Designing a minibinder against a Lacticaseibacillus DNA repair methyltransferase

The target is methylated-DNA--[protein]-cysteine S-methyltransferase from Lacticaseibacillus: MTLRSTEISGPNGQWLLVVDDNKVAYIGFPGEDVQDVNKLLRLPVGVTIDDHDVPRKLVTAVTAMVVDDVALSPDNFVENGTPFQQRVWQALRQIPRGQTRTYSELAAAIGQPTAVRAVAHAVATNPVPLAVPCHRVLPKSGSVGQYRGGSKLKAFLLSREGVNPVK

The starting design is an 84-residue minibinder: MRYYYDEELYKEMKKAYKKFAKKNKDLEKNKFAEEFFKEMKKNEKLARGPHDMLDYMYDIMIEYSEDDAEYDDAFEDIEDEVYQ

In silico complex, binder last:
Amino acid sequence: MTLRSTEISGPNGQWLLVVDDNKVAYIGFPGEDVQDVNKLLRLPVGVTIDDHDVPRKLVTAVTAMVVDDVALSPDNFVENGTPFQQRVWQALRQIPRGQTRTYSELAAAIGQPTAVRAVAHAVATNPVPLAVPCHRVLPKSGSVGQYRGGSKLKAFLLSREGVNPVK
Amino acid sequence: MRYYYDEELYKEMKKAYKKFAKKNKDLEKNKFAEEFFKEMKKNEKLARGPHDMLDYMYDIMIEYSEDDAEYDDAFEDIEDEVYQ
């Protein structure tokens, strides 16, 4: 069983696009490699990732999202995770472009206001950043906070949406 | 094809959690979380990779916990182990 990958040019360098059949399963930031994908996707033994045969329409569409901030239909993605992770990722999808939420607000939105650490974990393990807009979640302080792609990239992504975090 | 959420593994982890909780009702919260994570790592039936265990452990703890702040120190240590 084999997934397909390619690199796409974007902010801060080459991003990694991983596709399962005709759906995006993972978007890797510059500096990520196949081992990072295996860790986050929990790939079973015998699953490989080949660096060819990614559908060109999907490469073009994801490049437009990464480079030009073009929204893509959720139908283009598969979001690999536990039921709780998926609830958090669905709540992230509801944050409009140009808005942010705190981790506590996100926890409340899914009916689990005491689960802030678990929410932060789910946000950090988002396999498809941008499509699931985890960059729109900030600490209560209003600072940029942590991001799998780095705080500078998170600040850039927020800035192109008109959001300027405190730091 | 789909390589996410193993429902049978989650069911087995919940069974293990319930047994562990019965035996350890009086453990301090952080100690409880650390010892449960260690038990899951040693159980060949449940051992997959540390990222699987951590994801599922969060789901279990949410199902059975009122406030995850009581476990902050333990989860910080577990996350450090997992993501190093």
């Amino acid at each position: 069983m084999t997934l397909r990958s390619t690199e796409i040019s974007g902010p801060n360098g080459q991003w990694l696009l991983v596709v399962d059949d005709n759906k995006v399963a993972y978007i890797g930031f510059p500096g990520e490699d196949v081992q990072d994908v295996n860790k986050l996707l929990r790939l079973p033994v015998g699953v490989t990732i080949d660096d060819h045969d990614v559908p060109r329409k999907l490469v073009t569409a994801v490049t437009a999202m990464v480079v030009d901030d073009v929204a893509l239909s959720p139908d283009n993605f598969v979001e690999n995770g536990t039921p709780f992770q998926q609830r958090v990722w669905q709540a992230l999808r509801q944050i409009p472009r140009g808005q942010t939420r705190t981790y506590s607000e996100l926890a409340a939105a899914i009916g689990q206001p005491t689960a802030v650490r678990a929410v932060a974990h789910a946000v950090a393990t988002n396999p498809v950043p941008l499509a699931v807009p985890c960059h729109r979640v900030l600490p209560k302080s209003g600072s940029v906070g942590q991001y799998r792609g780095g705080s500078k990239l998170k600040a850039f992504l927020l800035s192109r949406e008109g959001v300027n975090p405190v730091k | 094809m789909r390589y996410y959420y193993d429902e049978e593994l989650y069911k087995e982890m919940k069974k293990a959690y319930k047994k562990f909780a019965k035996k350890n009702k009086d453990l301090e919260k952080n100690k409880f979380a650390e010892e449960f994570f260690k038990e899951m790592k040693k159980n060949e039936k449940l051992a997959r990779g540390p990222h699987d265990m951590l994801d599922y452990m969060y789901d279990i703890m949410i199902e059975y916990s009122e406030d995850d702040a009581e476990y902050d120190d333990a989860f910080e240590d577990i996350e450090d182990e997992v993501y190093q």

Every structure and outcome described here is computed rather than measured.

The binder's fourth helix lies across the site, running from target Arg42 past Thr82, Phe84 and His121 toward Ala115. On one side, three tyrosines in the binder's N-terminal loop rest near target Pro44, Asn80 and Pro83. On the other, its fifth helix and the preceding loop meet target Thr114 and Arg117. Each round makes two swaps in the current lead, the best binder so far.

Round 1. Y5M+Y58L replaces a loop tyrosine resting on target Thr82 and Pro83, and a fourth-helix tyrosine lying against Arg117, Ala118 and His121. The modelled interface deteriorates sharply. No reliable pose emerges, perhaps because aliphatic side chains cannot replace one or both broad rings.

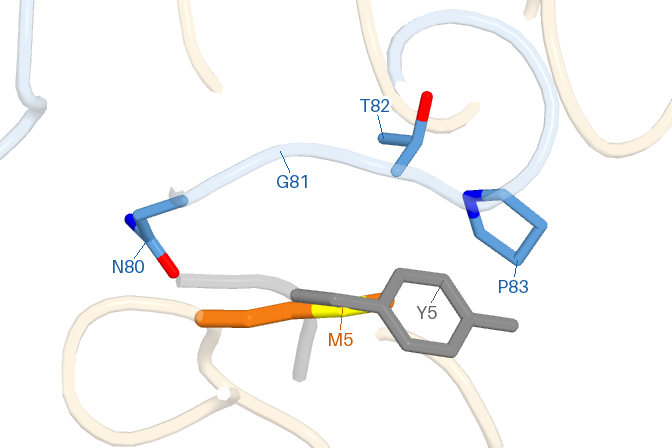
Y5M, with the old side chain in gray, the new one in orange, and target Asn80, Gly81, Thr82 and Pro83 in blue. Dashes in these pictures mark polar contacts in a single prediction; some don't hold up in repeat predictions, and the text doesn't count them.

Round 2. Y56Q+Q84E changes a fourth-helix tyrosine touching target Thr82 and the binder's last residue, which has no steady partner. Predicted binding is much weaker. The binder cannot be placed with confidence, so lost packing and added charge both remain possible causes.

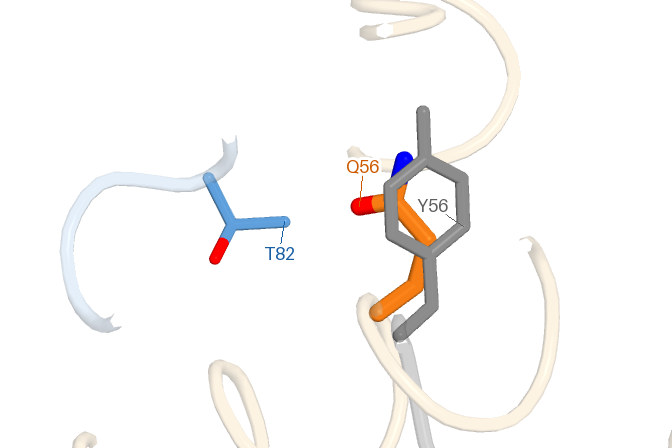
Y56Q beside target Thr82.

Round 3. In I62V+D68F, the fourth-helix isoleucine touches target Phe84, Gln112, Ala115 and Ala118, while the fifth-helix aspartate hydrogen-bonds to the target backbone at Thr114 and from Val116 to Ala118. The modelled interface improves greatly, making this the current lead. Binder Val62 gives up target Ala118, while Phe68 covers both alanines and keeps a backbone bond to Thr114. Binder Ala69 also bonds to that threonine's backbone. A ring plausibly suits this small nonpolar patch, though neither swap is tested alone.

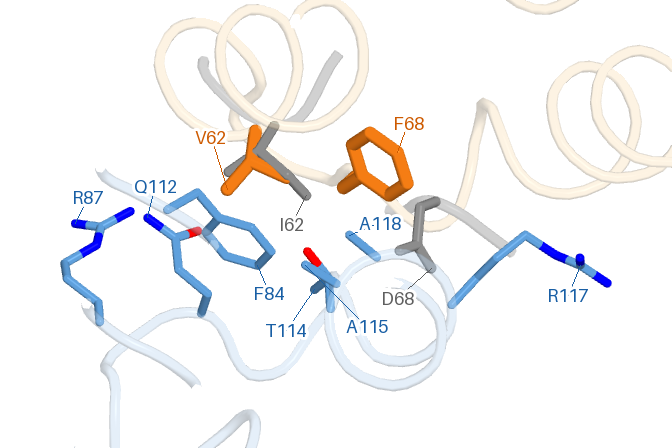
I62V+D68F among target Phe84, Gln112, Thr114, Ala115 and Ala118.

Round 4. Y3R+Y4F alters the binder's N-terminal loop, where Tyr3 touches target Met1, Asp20, Leu41, Leu43 and Pro44, and Tyr4 touches Leu41 and Asn80. The pair is predicted to be tolerated, and the lead stands. The arginine retains only Leu41, while the phenylalanine keeps both partners, suggesting that much of the packing at position 3 is dispensable.

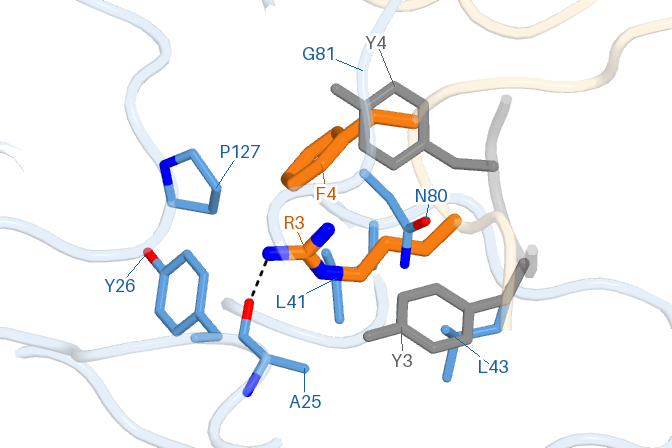
Y3R+Y4F near target Leu41, Leu43 and Asn80.

Round 5. F68W+E79K changes the fifth helix's ring on target Ala115 and Ala118 and its glutamate bridging to Arg117. This is predicted to impair binding severely. The tryptophan keeps the ring's contacts, the lysine only grazes target His121, and binder Asp72 picks up a bridge to Arg117. Extra bulk, the lysine or their combination could be responsible.

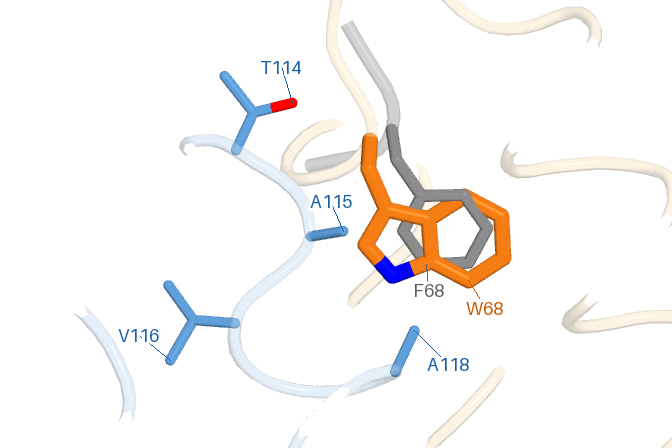
F68W with target Thr114, Ala115, Val116 and Ala118.

Round 6. V62F+D67Y replaces the valine against target Phe84, Gln112 and Ala115, and a loop aspartate against Thr114. The result is far inferior by the score and has no dependable pose. Crowding is a reasonable guess, since both side chains grow.

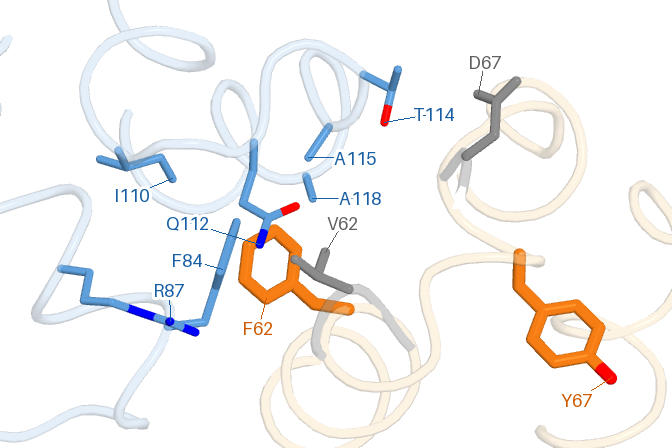
V62F+D67Y near target Phe84, Gln112, Thr114 and Ala115.

Round 7. Y4W+E79L exchanges the loop tyrosine on target Leu41 and Asn80 and the glutamate paired with Arg117. Predicted binding is far weaker, with no trustworthy placement. The larger ring may fit poorly, and leucine cannot make polar side-chain contacts, but the effects are not separated.

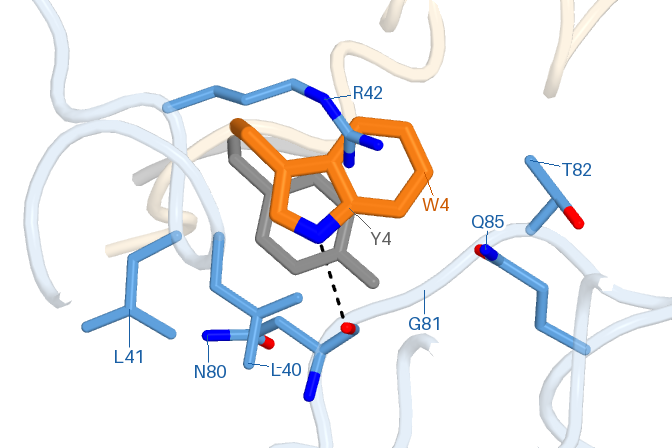
Y4W near target Leu41, Arg42 and Asn80.

Round 8. D55H+D72W replaces two aspartates. The first, on the fourth helix, forms a salt bridge with target Arg42 and hydrogen bonds with Gln85 and His121; the second, on the fifth, brushes Arg117. The pair is predicted to be highly damaging. No convincing complex results, possibly because histidine cannot reproduce the carboxylate's polar network, although the tryptophan may contribute.

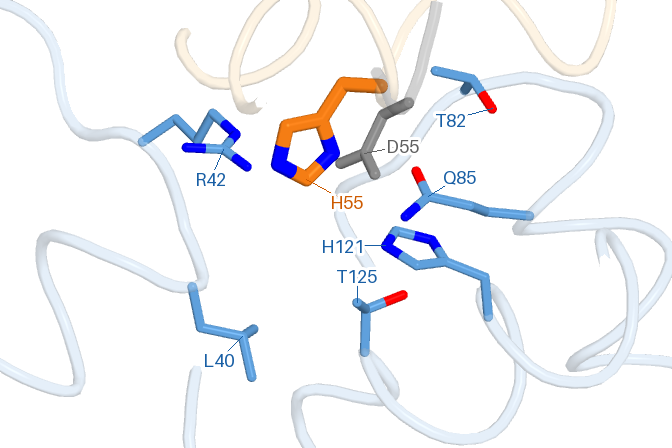
D55H among target Arg42, Gln85 and His121.

Round 9. H51F+A69K changes a fourth-helix histidine grazing target Arg42 and the fifth-helix alanine bonded to Thr114. Predicted binding is essentially unchanged, so neither swap is kept. The phenylalanine lies against target Lys39 and Arg42, with a backbone bond to the latter. The lysine preserves the Thr114 bond, presumably because it uses only main-chain atoms.

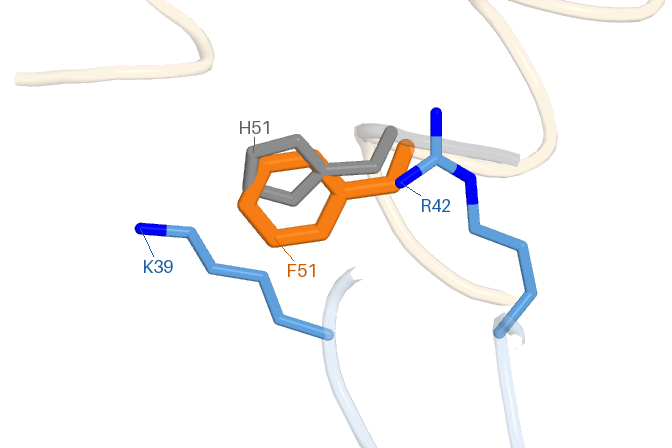
H51F beside target Lys39 and Arg42.

Round 10. Y3R+E76D replaces the loop tyrosine on the target patch around Leu43 and a fifth-helix glutamate that both packs and pairs with Arg117. The modelled interface deteriorates markedly. The new arginine bridges to target Asp20, while the aspartate keeps the Arg117 bridge but loses the packing. Since Y3R is tolerated in round 4, suspicion falls on the shorter acid, though the arginine sits differently here.

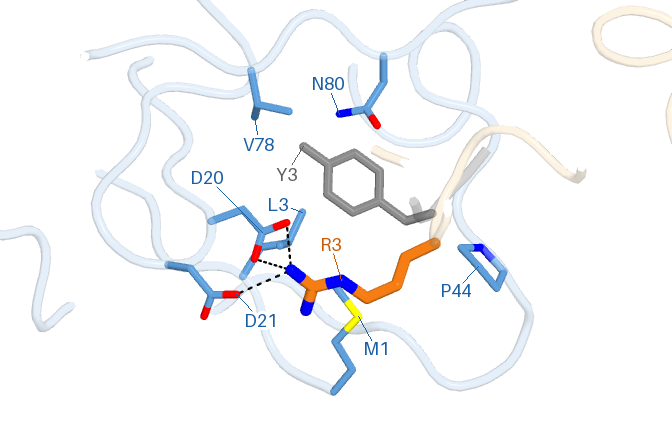
Y3R near target Met1, Asp20 and Pro44.

Round 11. Y10A+A69Y changes a first-helix tyrosine touching target Pro83 and the alanine bonded to Thr114. Together they are predicted to impair binding greatly. The pose shifts: binder Ala10 has no steady partner, Tyr69 merely skims target Arg117, and positions 68 and 69 both lose their bonds to Thr114. A ring at 69 may dislodge this end, or the missing ring at 10 may loosen the other.

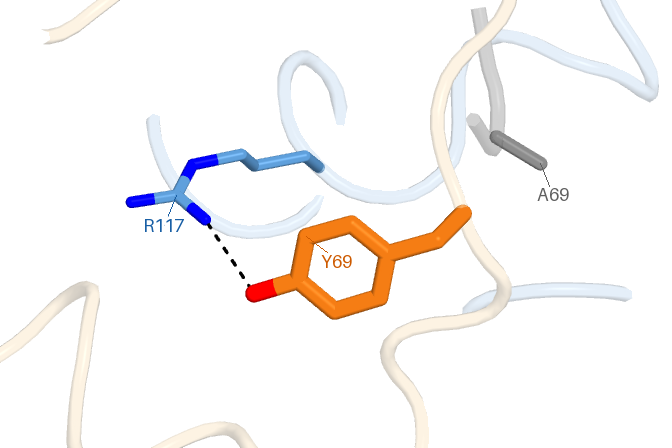
A69Y near target Arg117, with the old binder superimposed on the new pose.

Round 12. Y56Q+D59L alters two fourth-helix residues on target Thr82, the aspartate also hydrogen-bonding to it and to the Phe84 backbone. Predicted binding is weaker. The glutamine leaves Thr82 and scarcely reaches target Arg42, while the leucine meets Thr82 and Gln85 without hydrogen bonds. Leucine may be too bulky here, but glutamine, also present in round 2, is suspect too.

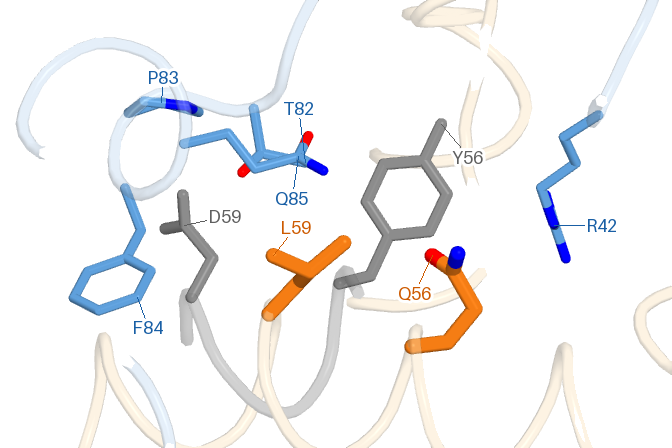
Y56Q+D59L with target Arg42, Thr82, Phe84 and Gln85.

Round 13. Y4F+E79R revisits the tyrosine on target Leu41 and Asn80 and the glutamate bridging to Arg117. The swaps are predicted to be tolerated, without displacing the lead. The phenylalanine makes only glancing contact, the arginine hydrogen-bonds to target His121, and binder Asp72 pairs with Arg117. An acid at 79 thus seems optional, which points toward the tryptophans in rounds 5 and 7, unless arginine's new bond compensates.

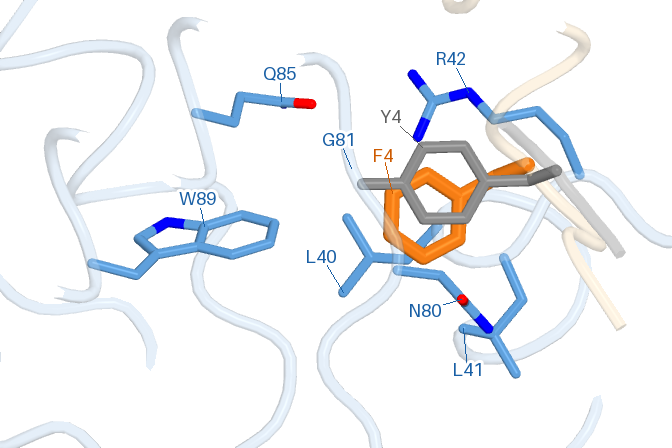
Y4F near target Leu41, Arg42 and Asn80.

Round 14. Y5V+Y58E replaces the tyrosine spanning target Gly81 to Pro83 and the one on Arg117, Ala118 and His121. The variant is greatly inferior by the score. As in round 1, its placement is uncertain, suggesting that at least one of these rings is important.

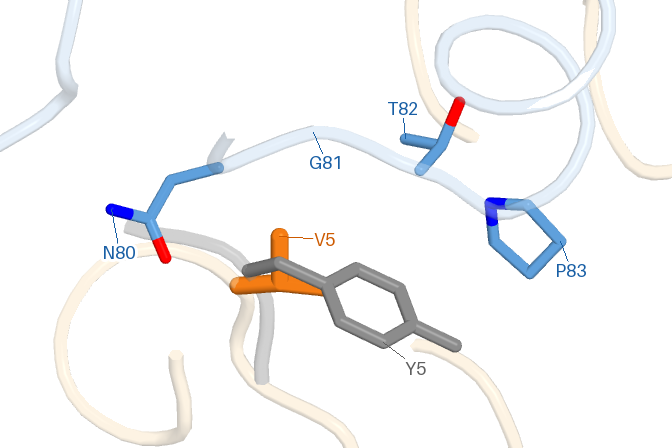
Y5V beside target Asn80, Gly81, Thr82 and Pro83.

Round 15. G49N+Y56T changes a loop glycine with no steady target contact and the tyrosine on Thr82. The pair is predicted to be advantageous and joins the current lead. The asparagine just reaches target Asn38, Arg42 and Leu43, and the threonine grazes Thr82. These faint contacts do not explain the gain.

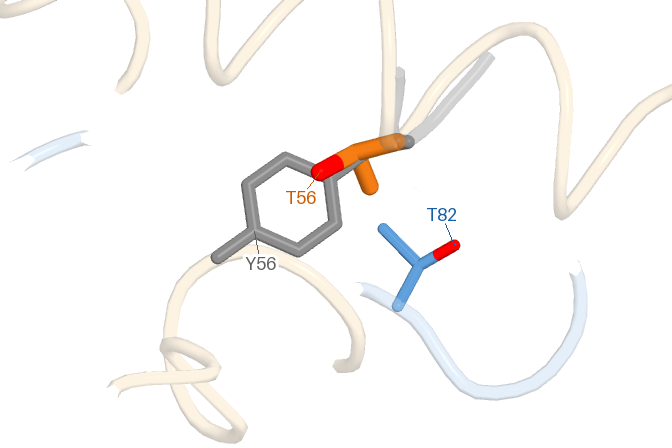
Y56T beside target Thr82.

Round 16. D52L+D59A replaces two fourth-helix aspartates, one bridging to target Arg42, the other hydrogen-bonded to Thr82 and Phe84. The modelled interface improves, and both swaps are carried forward. The leucine rests against Arg42 and the alanine against Thr82. Burying a carboxylate means stripping away water, and one or both may not have repaid that cost.

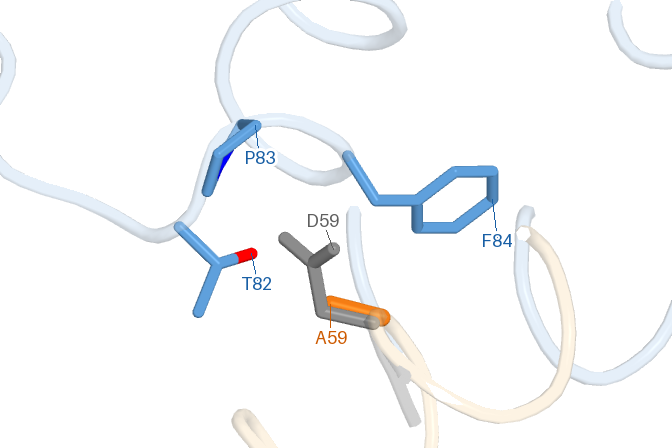
D59A near target Thr82, Pro83 and Phe84.

Round 17. E66P+D67N alters the loop before the fifth helix, where the glutamate brushes target Thr114 and the aspartate rests on it. Predicted binding is about the same, and the lead stays. Both new residues touch Thr114 only lightly, suggesting that these charges matter little.

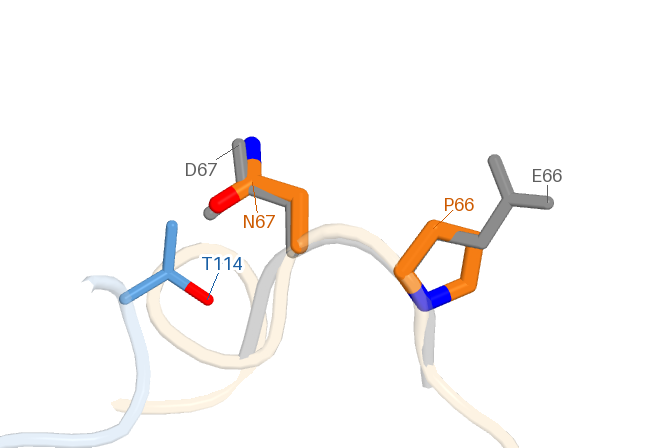
E66P+D67N beside target Thr114.

The best design overall comes from round 16 and carries G49N+D52L+Y56T+D59A+I62V+D68F. Its interface is confidently modelled, and its predicted binding is far stronger than the starting design's.

Its sequence is: MRYYYDEELYKEMKKAYKKFAKKNKDLEKNKFAEEFFKEMKKNEKLARNPHLMLDTMYAIMVEYSEDFAEYDDAFEDIEDEVYQ

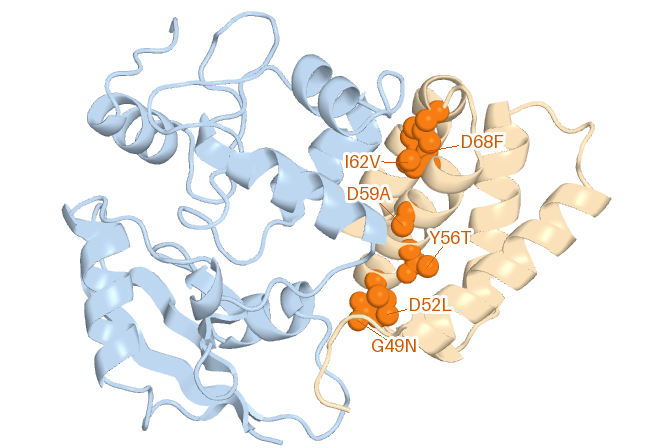
The final complex, with the target in pale blue, the binder in pale orange, and side chains that differ from the start as orange spheres.

Against this target, the predictions favor a compact polar center flanked by nonpolar packing. Binder Asp55 supplies that center by linking target Arg42, Gln85 and His121, while uncharged Leu52, Thr56 and Ala59 suit its surroundings. The target patch around Ala115 and Ala118 favors a small branched residue at binder position 62 together with phenylalanine at 68, with backbone bonds from 68 and 69 to Thr114. The predictions also favor keeping tyrosines at binder positions 5 and 10 against target Pro83, tyrosine at 58 against Arg117 and His121, a single ring at 4, and glutamate at 76 along Arg117.

They disfavor removing the rings at 5 and 58 together, replacing Asp55, placing glutamine at 56 or leucine at 59, and introducing tryptophan at 4 or 68 or aromatic bulk at 62, 67, 69 or 72. Because every swap comes paired with another, each of these single-position preferences remains an inference.